Student: The binder covers a patch of toluene monooxygenase where largely hydrophobic strands meet neighbouring loops, with several arginines among them.

The target sequence is: MALFPIIGRFEGDFVPHLCPVDTDDTMPVIAEKVAVHSVARRVPPNPDAQGYEVLVDGEVIAEDRTLGELNLAPLYWVDVRWKRA

The starting design, a 93-residue minibinder, is: SLVEKKVEEALELIEKEGLLEALMKEFNVTEEEIYDALEEFFERANGDPEEDIVNAGFWLVDHFEKEKKISKRNDEEIQEARLKIALAYLANQ

Computed backbone of the complex, before any changes:
């Protein structure tokens, strides 16, 4: 496990956020670490959502993947959005 | 004003870490244009000041990529400057 910086942006927020994360973090953990900067601030809460999705280069990443498995460069752009139904 | 103070702090940070010069060179923009973009950012963001100051630098790259319709995410100078800003911030947490 190791500290790793990403640039995270939640769908609907214009501000990209520096997010320190861990290489052992799974996608749901990454999503929470991004979402805390946006949800209930510039993005309204969504009580009906069934969690989040994490996207890298436009593709949804499976929830059981870890950040380290993706082999991203530091400060790579990671998008997060509400999971649909 | 509070916005002007935040803009000056952000401008100081990106200048110190080399992002200002990299942005001007790679996007062919002036320091004045970067100042104006930062004013727009801080008028809209209105979050935690310390976080906003750091995130402003990352937003500037995104902003000018959209405005100029070119990608600079893989530019070596911009990547190096962005990393210096991130590491400086994280070291002070």
């Amino acid at each position: 496990m190791a500290l790793f910086p990403i640039i995270g942006r939640f769908e609907g927020d214009f501000v990209p956020h520096l997010c320190p994360v861990d290489t052992d973090d799974t996608m749901p953990v990454i999503a929470e670490k991004v979402a805390v900067h946006s949800v209930a601030r510039r993005v309204p809460p969504n009580p009906d959502a069934q969690g989040y999705e994490v996207l890298v280069d436009g593709e949804v990443i499976a929830e059981d993947r870890t950040l380290g498995e993706l082999n991203l460069a530091p400060l790579y752009w990671v998008d997060v959005r509400w999971k649909r139904a | 004003s509070l916005v002007e103070k935040k803009v000056e702090e952000a401008l100081e940070l990106i200048e110190k870490e080399g992002l200002l010069e990299a942005l001007m060179k790679e996007f062919n923009v002036t320091e004045e244009e970067i100042y104006d973009a930062l004013e727009e950012f801080f008028e809209r963001a209105n979050g935690d000041p310390e976080e906003d100051i750091v995130n402003a630098g990352f937003w500037l790259v995104d902003h000018f990529e959209k405005e100029k319709k070119i990608s600079k995410r893989n530019d070596e100078e911009i990547q190096e400057a962005r990393l210096k800003i991130a590491l400086a911030y994280l070291a002070n947490q």

How are variants compared?

Tutor: Structures and binding outcomes alike come from computed models of the complex, not from measurements. Each variant edits the best binder so far, called the template, and is compared with it. Edited residues are always the binder's, and the residues they touch are the target's.

Student: Binder L90, in helix 5, rests against target L18 and P20. What is your verdict on L90→D?

Tutor: Very unfavourable; predicted binding drops sharply. D90 finds no steady partner, and binder Y89 loses target L18. A charged carboxylate probably suits this greasy patch poorly.

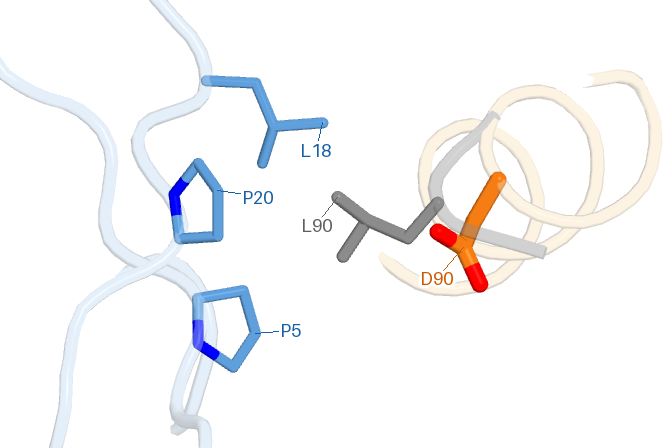
L90→D near target P5, L18 and P20, with the old side chain gray, the new one orange and target residues blue. In every panel, a dashed line is a polar contact in that particular model; the text counts only contacts that most of the models share.

Student: E51, in helix 4, forms a salt bridge with target R41. Does E51→Y enhance binding?

Tutor: No, modelled binding is greatly diminished. Y51 lies against target F14, V15 and R42, and binder D48 and E50 gain salt bridges, but binder A45 and R82 lose their hydrogen bonds to the target. The new contacts apparently cannot replace the original polar arrangement.

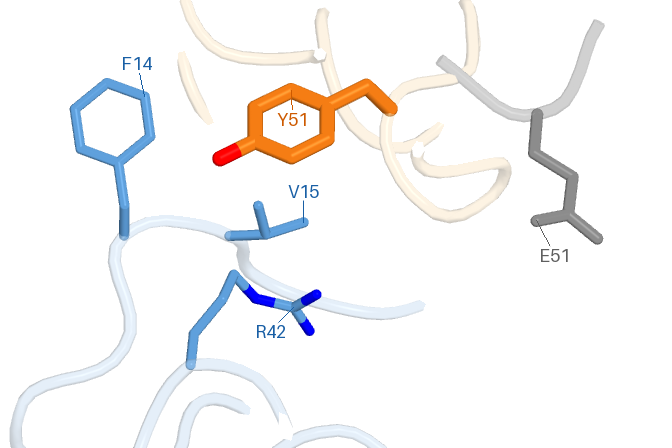
E51→Y with target F14, V15 and R42, the old binder laid onto the new pose.

Student: N55, in helix 4, touches target V15, P16 and H17 and hydrogen-bonds to the L18 backbone. If built, would N55→D beat the template?

Tutor: Most likely, yes, so it becomes the template. D55 keeps the hydrogen bond, V15 and H17, though not P16. Elsewhere, binder R82 reaches target W77, and binder K66 is no longer close to target R9. Less repulsion between those last two may contribute.

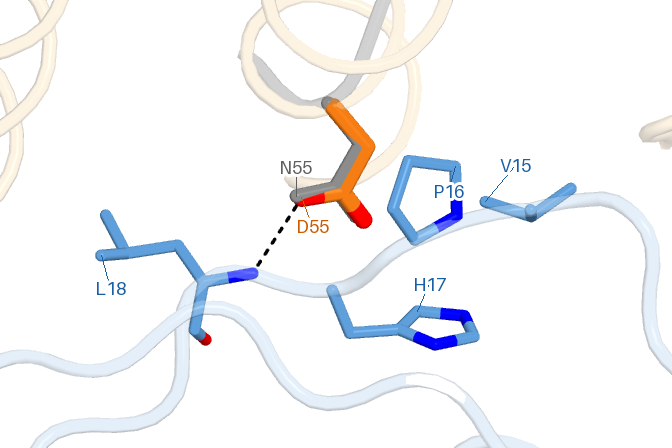
N55→D with target V15, P16, H17 and L18.

Student: A45, in helix 3, has a backbone hydrogen bond with target R42, and D55 holds those contacts with V15, H17 and L18. I need something at least as good as the template. Does A45→M with D55→L clear that bar?

Tutor: No, it is predicted to fall far short. M45 meets target F14 and V15. L55 retains V15 and H17, but its side chain cannot hydrogen-bond, and binder E51 loses target R41. Those polar losses are plausible causes, though neither edit can be blamed alone.

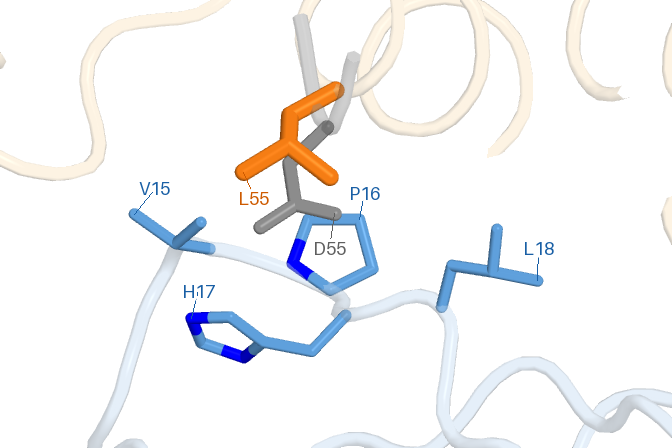
D55→L with target V15, P16, H17 and L18.

Student: Next, A45→R replaces that partner of target R42, and R73→P replaces a loop residue that touches target W77, pairs with D57 and lies near R9. Would this variant lose grip?

Tutor: Yes, its predicted grip loosens severely. No reliable bound arrangement emerges, so there are no new contacts to interpret. Arginine might repel target R42, and proline might distort the binder's loop.

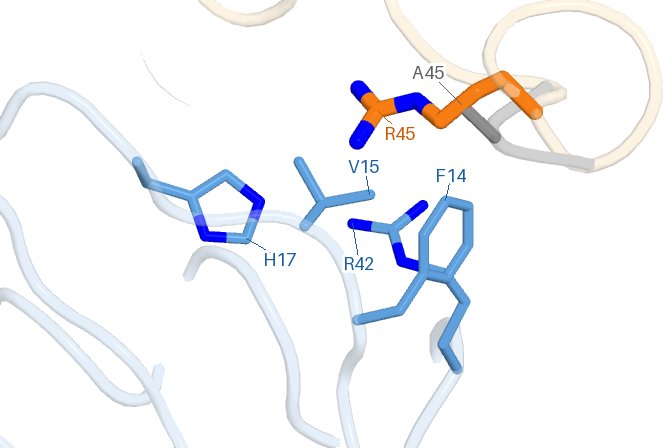
A45→R with target F14, V15, H17 and R42, the variant laid onto the earlier design's pose.

Student: F58, in helix 4, contacts target I7 and L18. What does F58→L do to affinity, together with A45→E beside target R42?

Tutor: It lowers computed affinity substantially. E45 forms salt bridges with target R41 and R42, while L58 keeps L18 but loses I7, and binder R82 loses its packing against target L75 and W77. Lost packing may outweigh the new charge pairs, but the edits are not separated here.

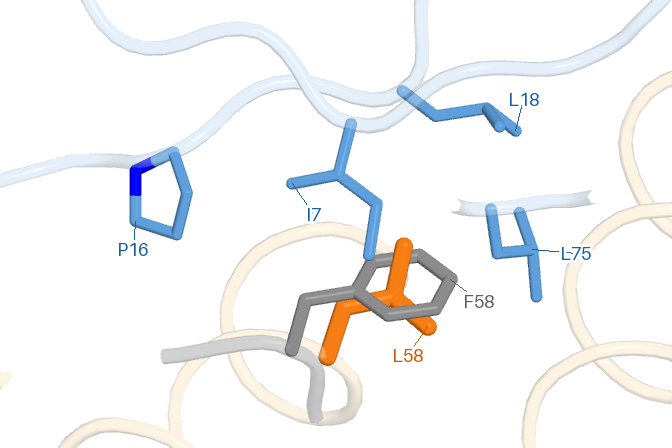
F58→L with target I7, P16, L18 and L75.

Student: Loop residue G47 grazes target R42, and W59, in helix 4, lies against F14 and P16. How do you judge G47→Y with W59→E?

Tutor: Strongly unfavourable; predicted binding falls, and the binder cannot be placed with confidence. Glutamate may be a poor cover for those nonpolar rings, or the binder's loop may need glycine's flexibility.

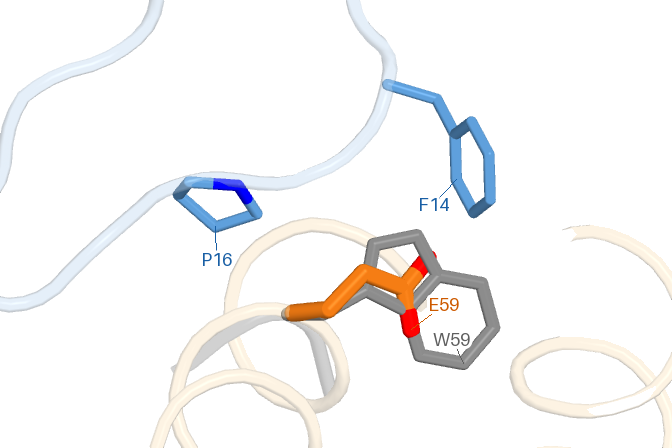
W59→E with target F14 and P16.

Student: A86, in helix 5, touches target L18 and L75, while D55 meets V15, H17 and the L18 backbone. Is binding enhanced by A86→W with the reversal D55→N?

Tutor: Yes, predicted binding is enhanced, and both edits carry forward. W86 spans target L3, P5, L18, P20 and L75, and N55 keeps the hydrogen bond. This template differs from the start only at position 86, so tryptophan earns the gain over the start, probably by covering hydrophobic surface that alanine cannot reach.

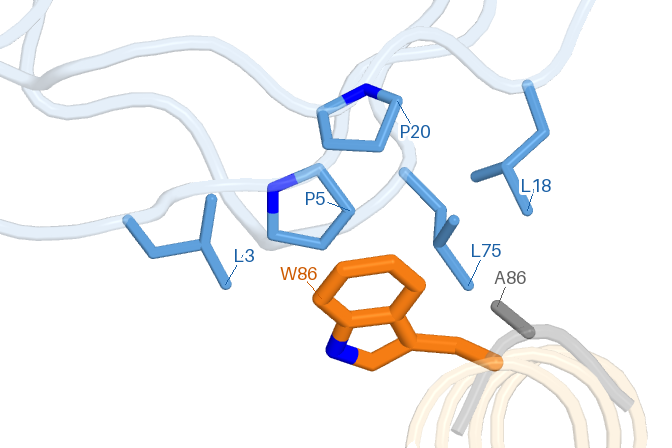
A86→W with target L3, P5, L18, P20 and L75.

Student: R82, in helix 5, hydrogen-bonds to the backbone of target L75 and leans on L75 and W77. Would R82→F outdo the new template?

Tutor: Most likely, yes, and it takes over as template. F82 gives up the hydrogen bond but nestles against target I7, L75 and W77, while binder N55 and F58 both pick up target P16. An aromatic ring seems to suit this nonpolar cluster better than a flexible, charged chain.

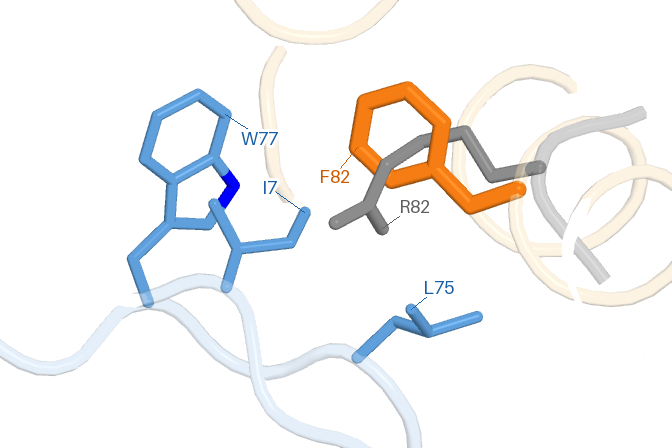
R82→F with target I7, L75 and W77.

Student: F58 now touches target I7, P16 and L18, and F82 has I7, L75 and W77. Does F58→Q with F82→I at least match the template?

Tutor: No, it falls well short in the predictions. Q58 touches target I7, P16 and W77 and hydrogen-bonds to the P16 backbone, but loses L18. I82 keeps only L75. One hydrogen bond probably cannot repay the removal of two rings.

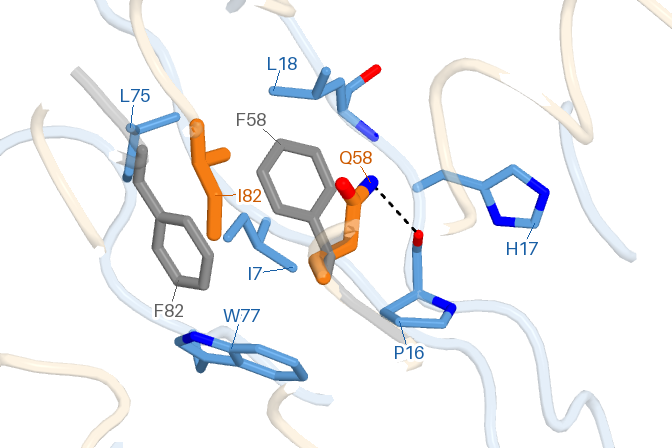
F58→Q and F82→I with target I7, P16, H17, L18, L75 and W77.

Student: R44, in helix 3, rests on target F14. Would R44→M loosen the grip?

Tutor: No, the expected grip stays about the same, and the template keeps R44. M44 also rests on F14, suggesting that this contact uses the side chain's nonpolar length more than its charge.

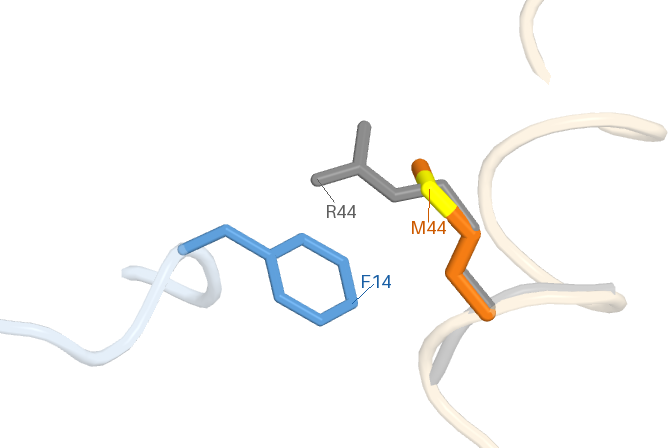
R44→M with target F14.

Student: What does F58→A alone do to affinity, given that ring's contacts with target I7, P16 and L18?

Tutor: It lowers predicted affinity steeply. A58 contacts target I7, P16 and W77, but not L18, and binder F82, W86 and Y89 each lose a partner. The ring may both cover the target and support the packing of helix 5, which also fits the poor results of the variants carrying leucine or glutamine here.

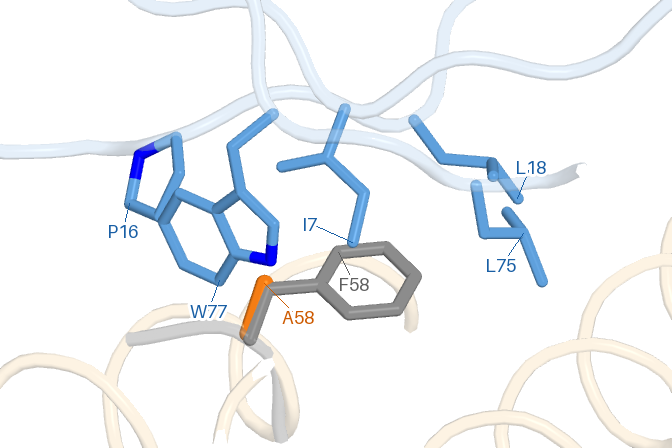
F58→A with target I7, P16, L18, L75 and W77.

Student: F82 sits against target I7, L75 and W77. What verdict does F82→W get?

Tutor: Unfavourable; computed binding goes down. W82 retains I7 and W77 but loses L75. Of the side chains tried here, only phenylalanine reaches the whole cluster, so shape seems to matter more than bulk.

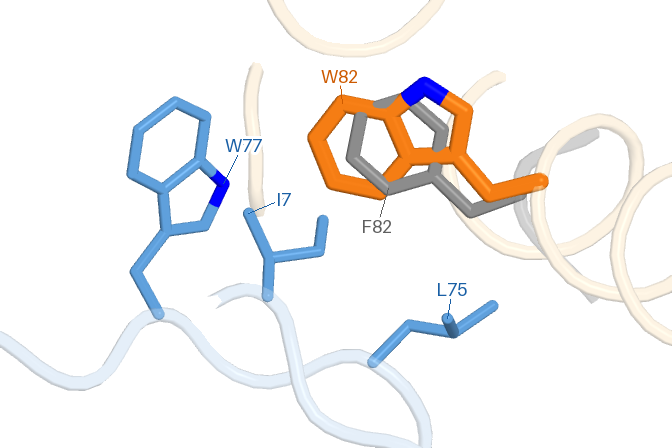
F82→W with target I7, L75 and W77.

Student: D52, in helix 4, makes a salt bridge with target R42. Does D52→A improve binding?

Tutor: No, predicted binding is much diminished, with no dependable placement on the target. Alanine cannot pair with arginine, so the salt bridge may be an important anchor.

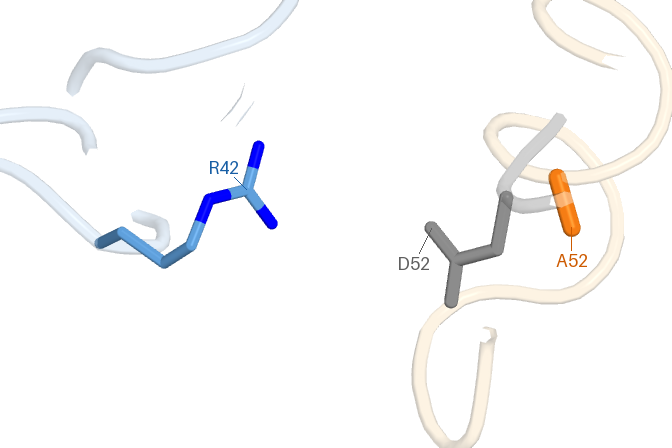
D52→A with target R42.

Student: F41, in helix 3, covers target F14 and V15, and V54, in helix 4, touches L18. Would F41→L with V54→E beat the template?

Tutor: Probably not; it is expected to fall far behind, and its bound position is uncertain. Placing a charge against target L18 could be costly, as could shrinking the cover over F14. The pair leaves the cause open.

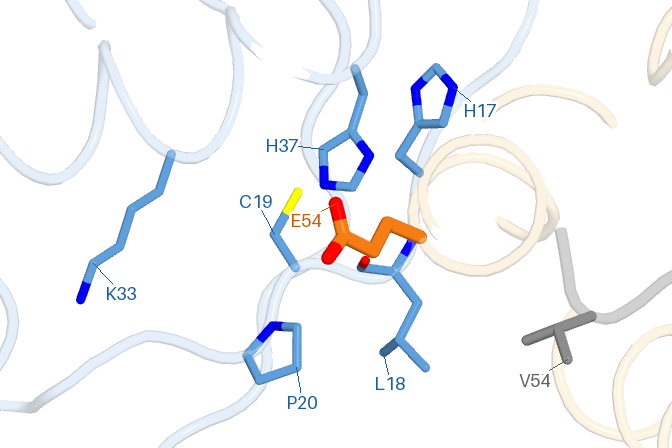
V54→E with target H17, L18, C19, P20, K33 and H37, the variant laid onto the earlier design's pose.

Student: M24, in helix 2, has no lasting target contact, whereas F41 has F14 and V15. Is M24→K with F41→Y at least as good as the template?

Tutor: Yes, it roughly matches it in the predictions, though neither edit is kept. K24 also lacks a steady partner, and Y41 preserves both contacts, presumably because the aromatic ring remains.

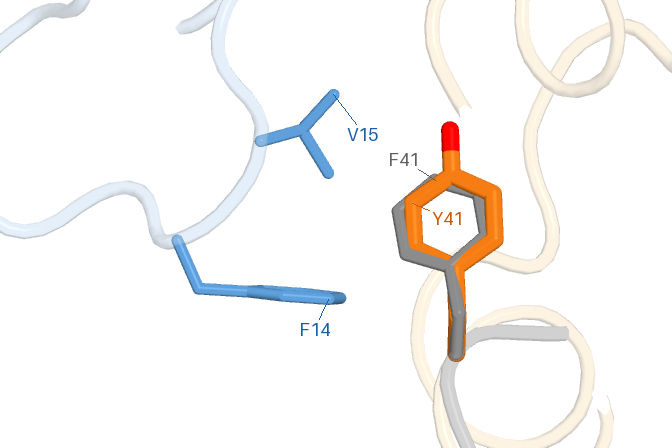
F41→Y with target F14 and V15.

Student: Loop residue R73 touches target W77 and sits near the similarly charged R9. Would R73→F lose grip?

Tutor: Yes, its modelled grip loosens greatly. F73 only brushes target I7 and L75, while binder F82 loses target W77 and binder N55 loses target V15. Arginine may help organise the packing around W77 despite the nearby positive charge.

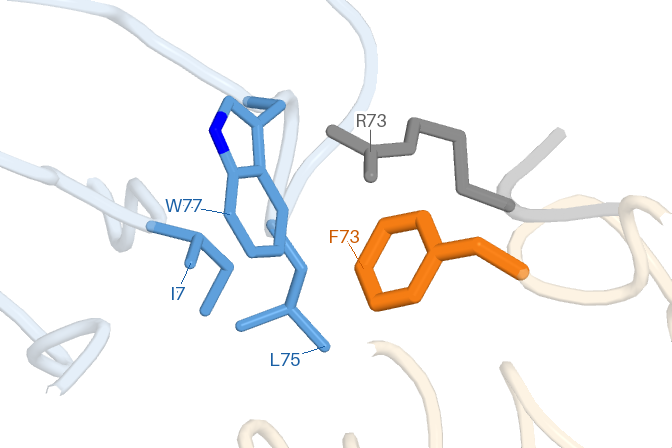
R73→F with target I7, L75 and W77.

Student: K66, in helix 4, also lies near target R9. How does K66→W affect affinity?

Tutor: It lowers predicted affinity drastically, leaving no trustworthy model of the complex. The contacts do not explain why, since lysine's only evident interaction is with a like charge.

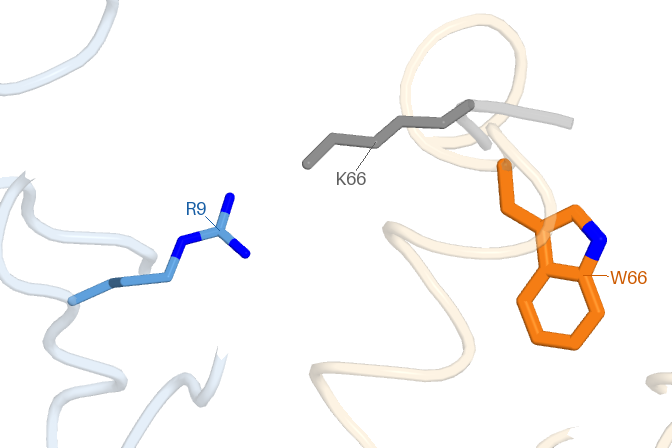
K66→W with target R9, the variant laid onto the earlier design's pose.

Student: Which design comes out best overall?

Tutor: The template carrying A86→W and R82→F, with position 55 back to asparagine. It is predicted to bind far better than the start, and its interface is modelled with confidence.

Its sequence is: SLVEKKVEEALELIEKEGLLEALMKEFNVTEEEIYDALEEFFERANGDPEEDIVNAGFWLVDHFEKEKKISKRNDEEIQEAFLKIWLAYLANQ

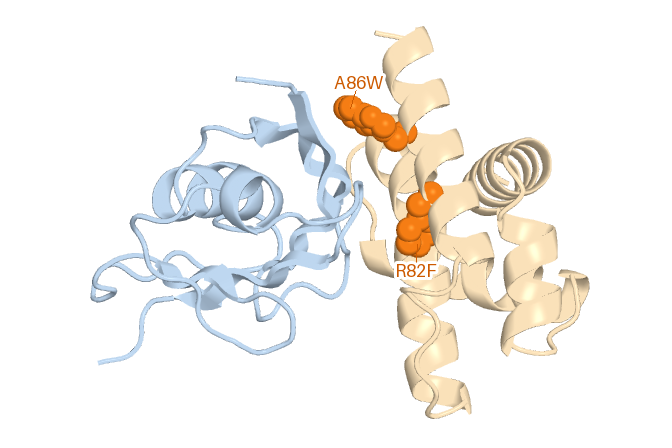
The final complex, with the target pale blue, the binder pale orange and the side chains changed by R82→F and A86→W as orange spheres.

Student: What does this target want from a binder?

Tutor: The predictions favor well-fitted aromatic rings over its hydrophobic surface: binder W86 across target L3, P5, L18, P20 and L75, binder F82 against target I7, L75 and W77, and binder F58 over target I7, P16 and L18. Binder F41 and W59 cover the loop around target F14, where tyrosine at binder position 41 and methionine at 44 appear tolerated.

Around that core, they favor polar anchors: binder E51 and D52 paired with target R41 and R42, and asparagine or aspartate at binder position 55 to hydrogen-bond with the target's L18 backbone.

They argue against putting acids on the greasy patch around the side chains of target L18 and P20, shrinking binder F58, enlarging binder F82 or removing those acidic anchors. They also favor keeping binder K66 and R73 over the aromatic replacements tried, even though both sit near a positive charge on the target.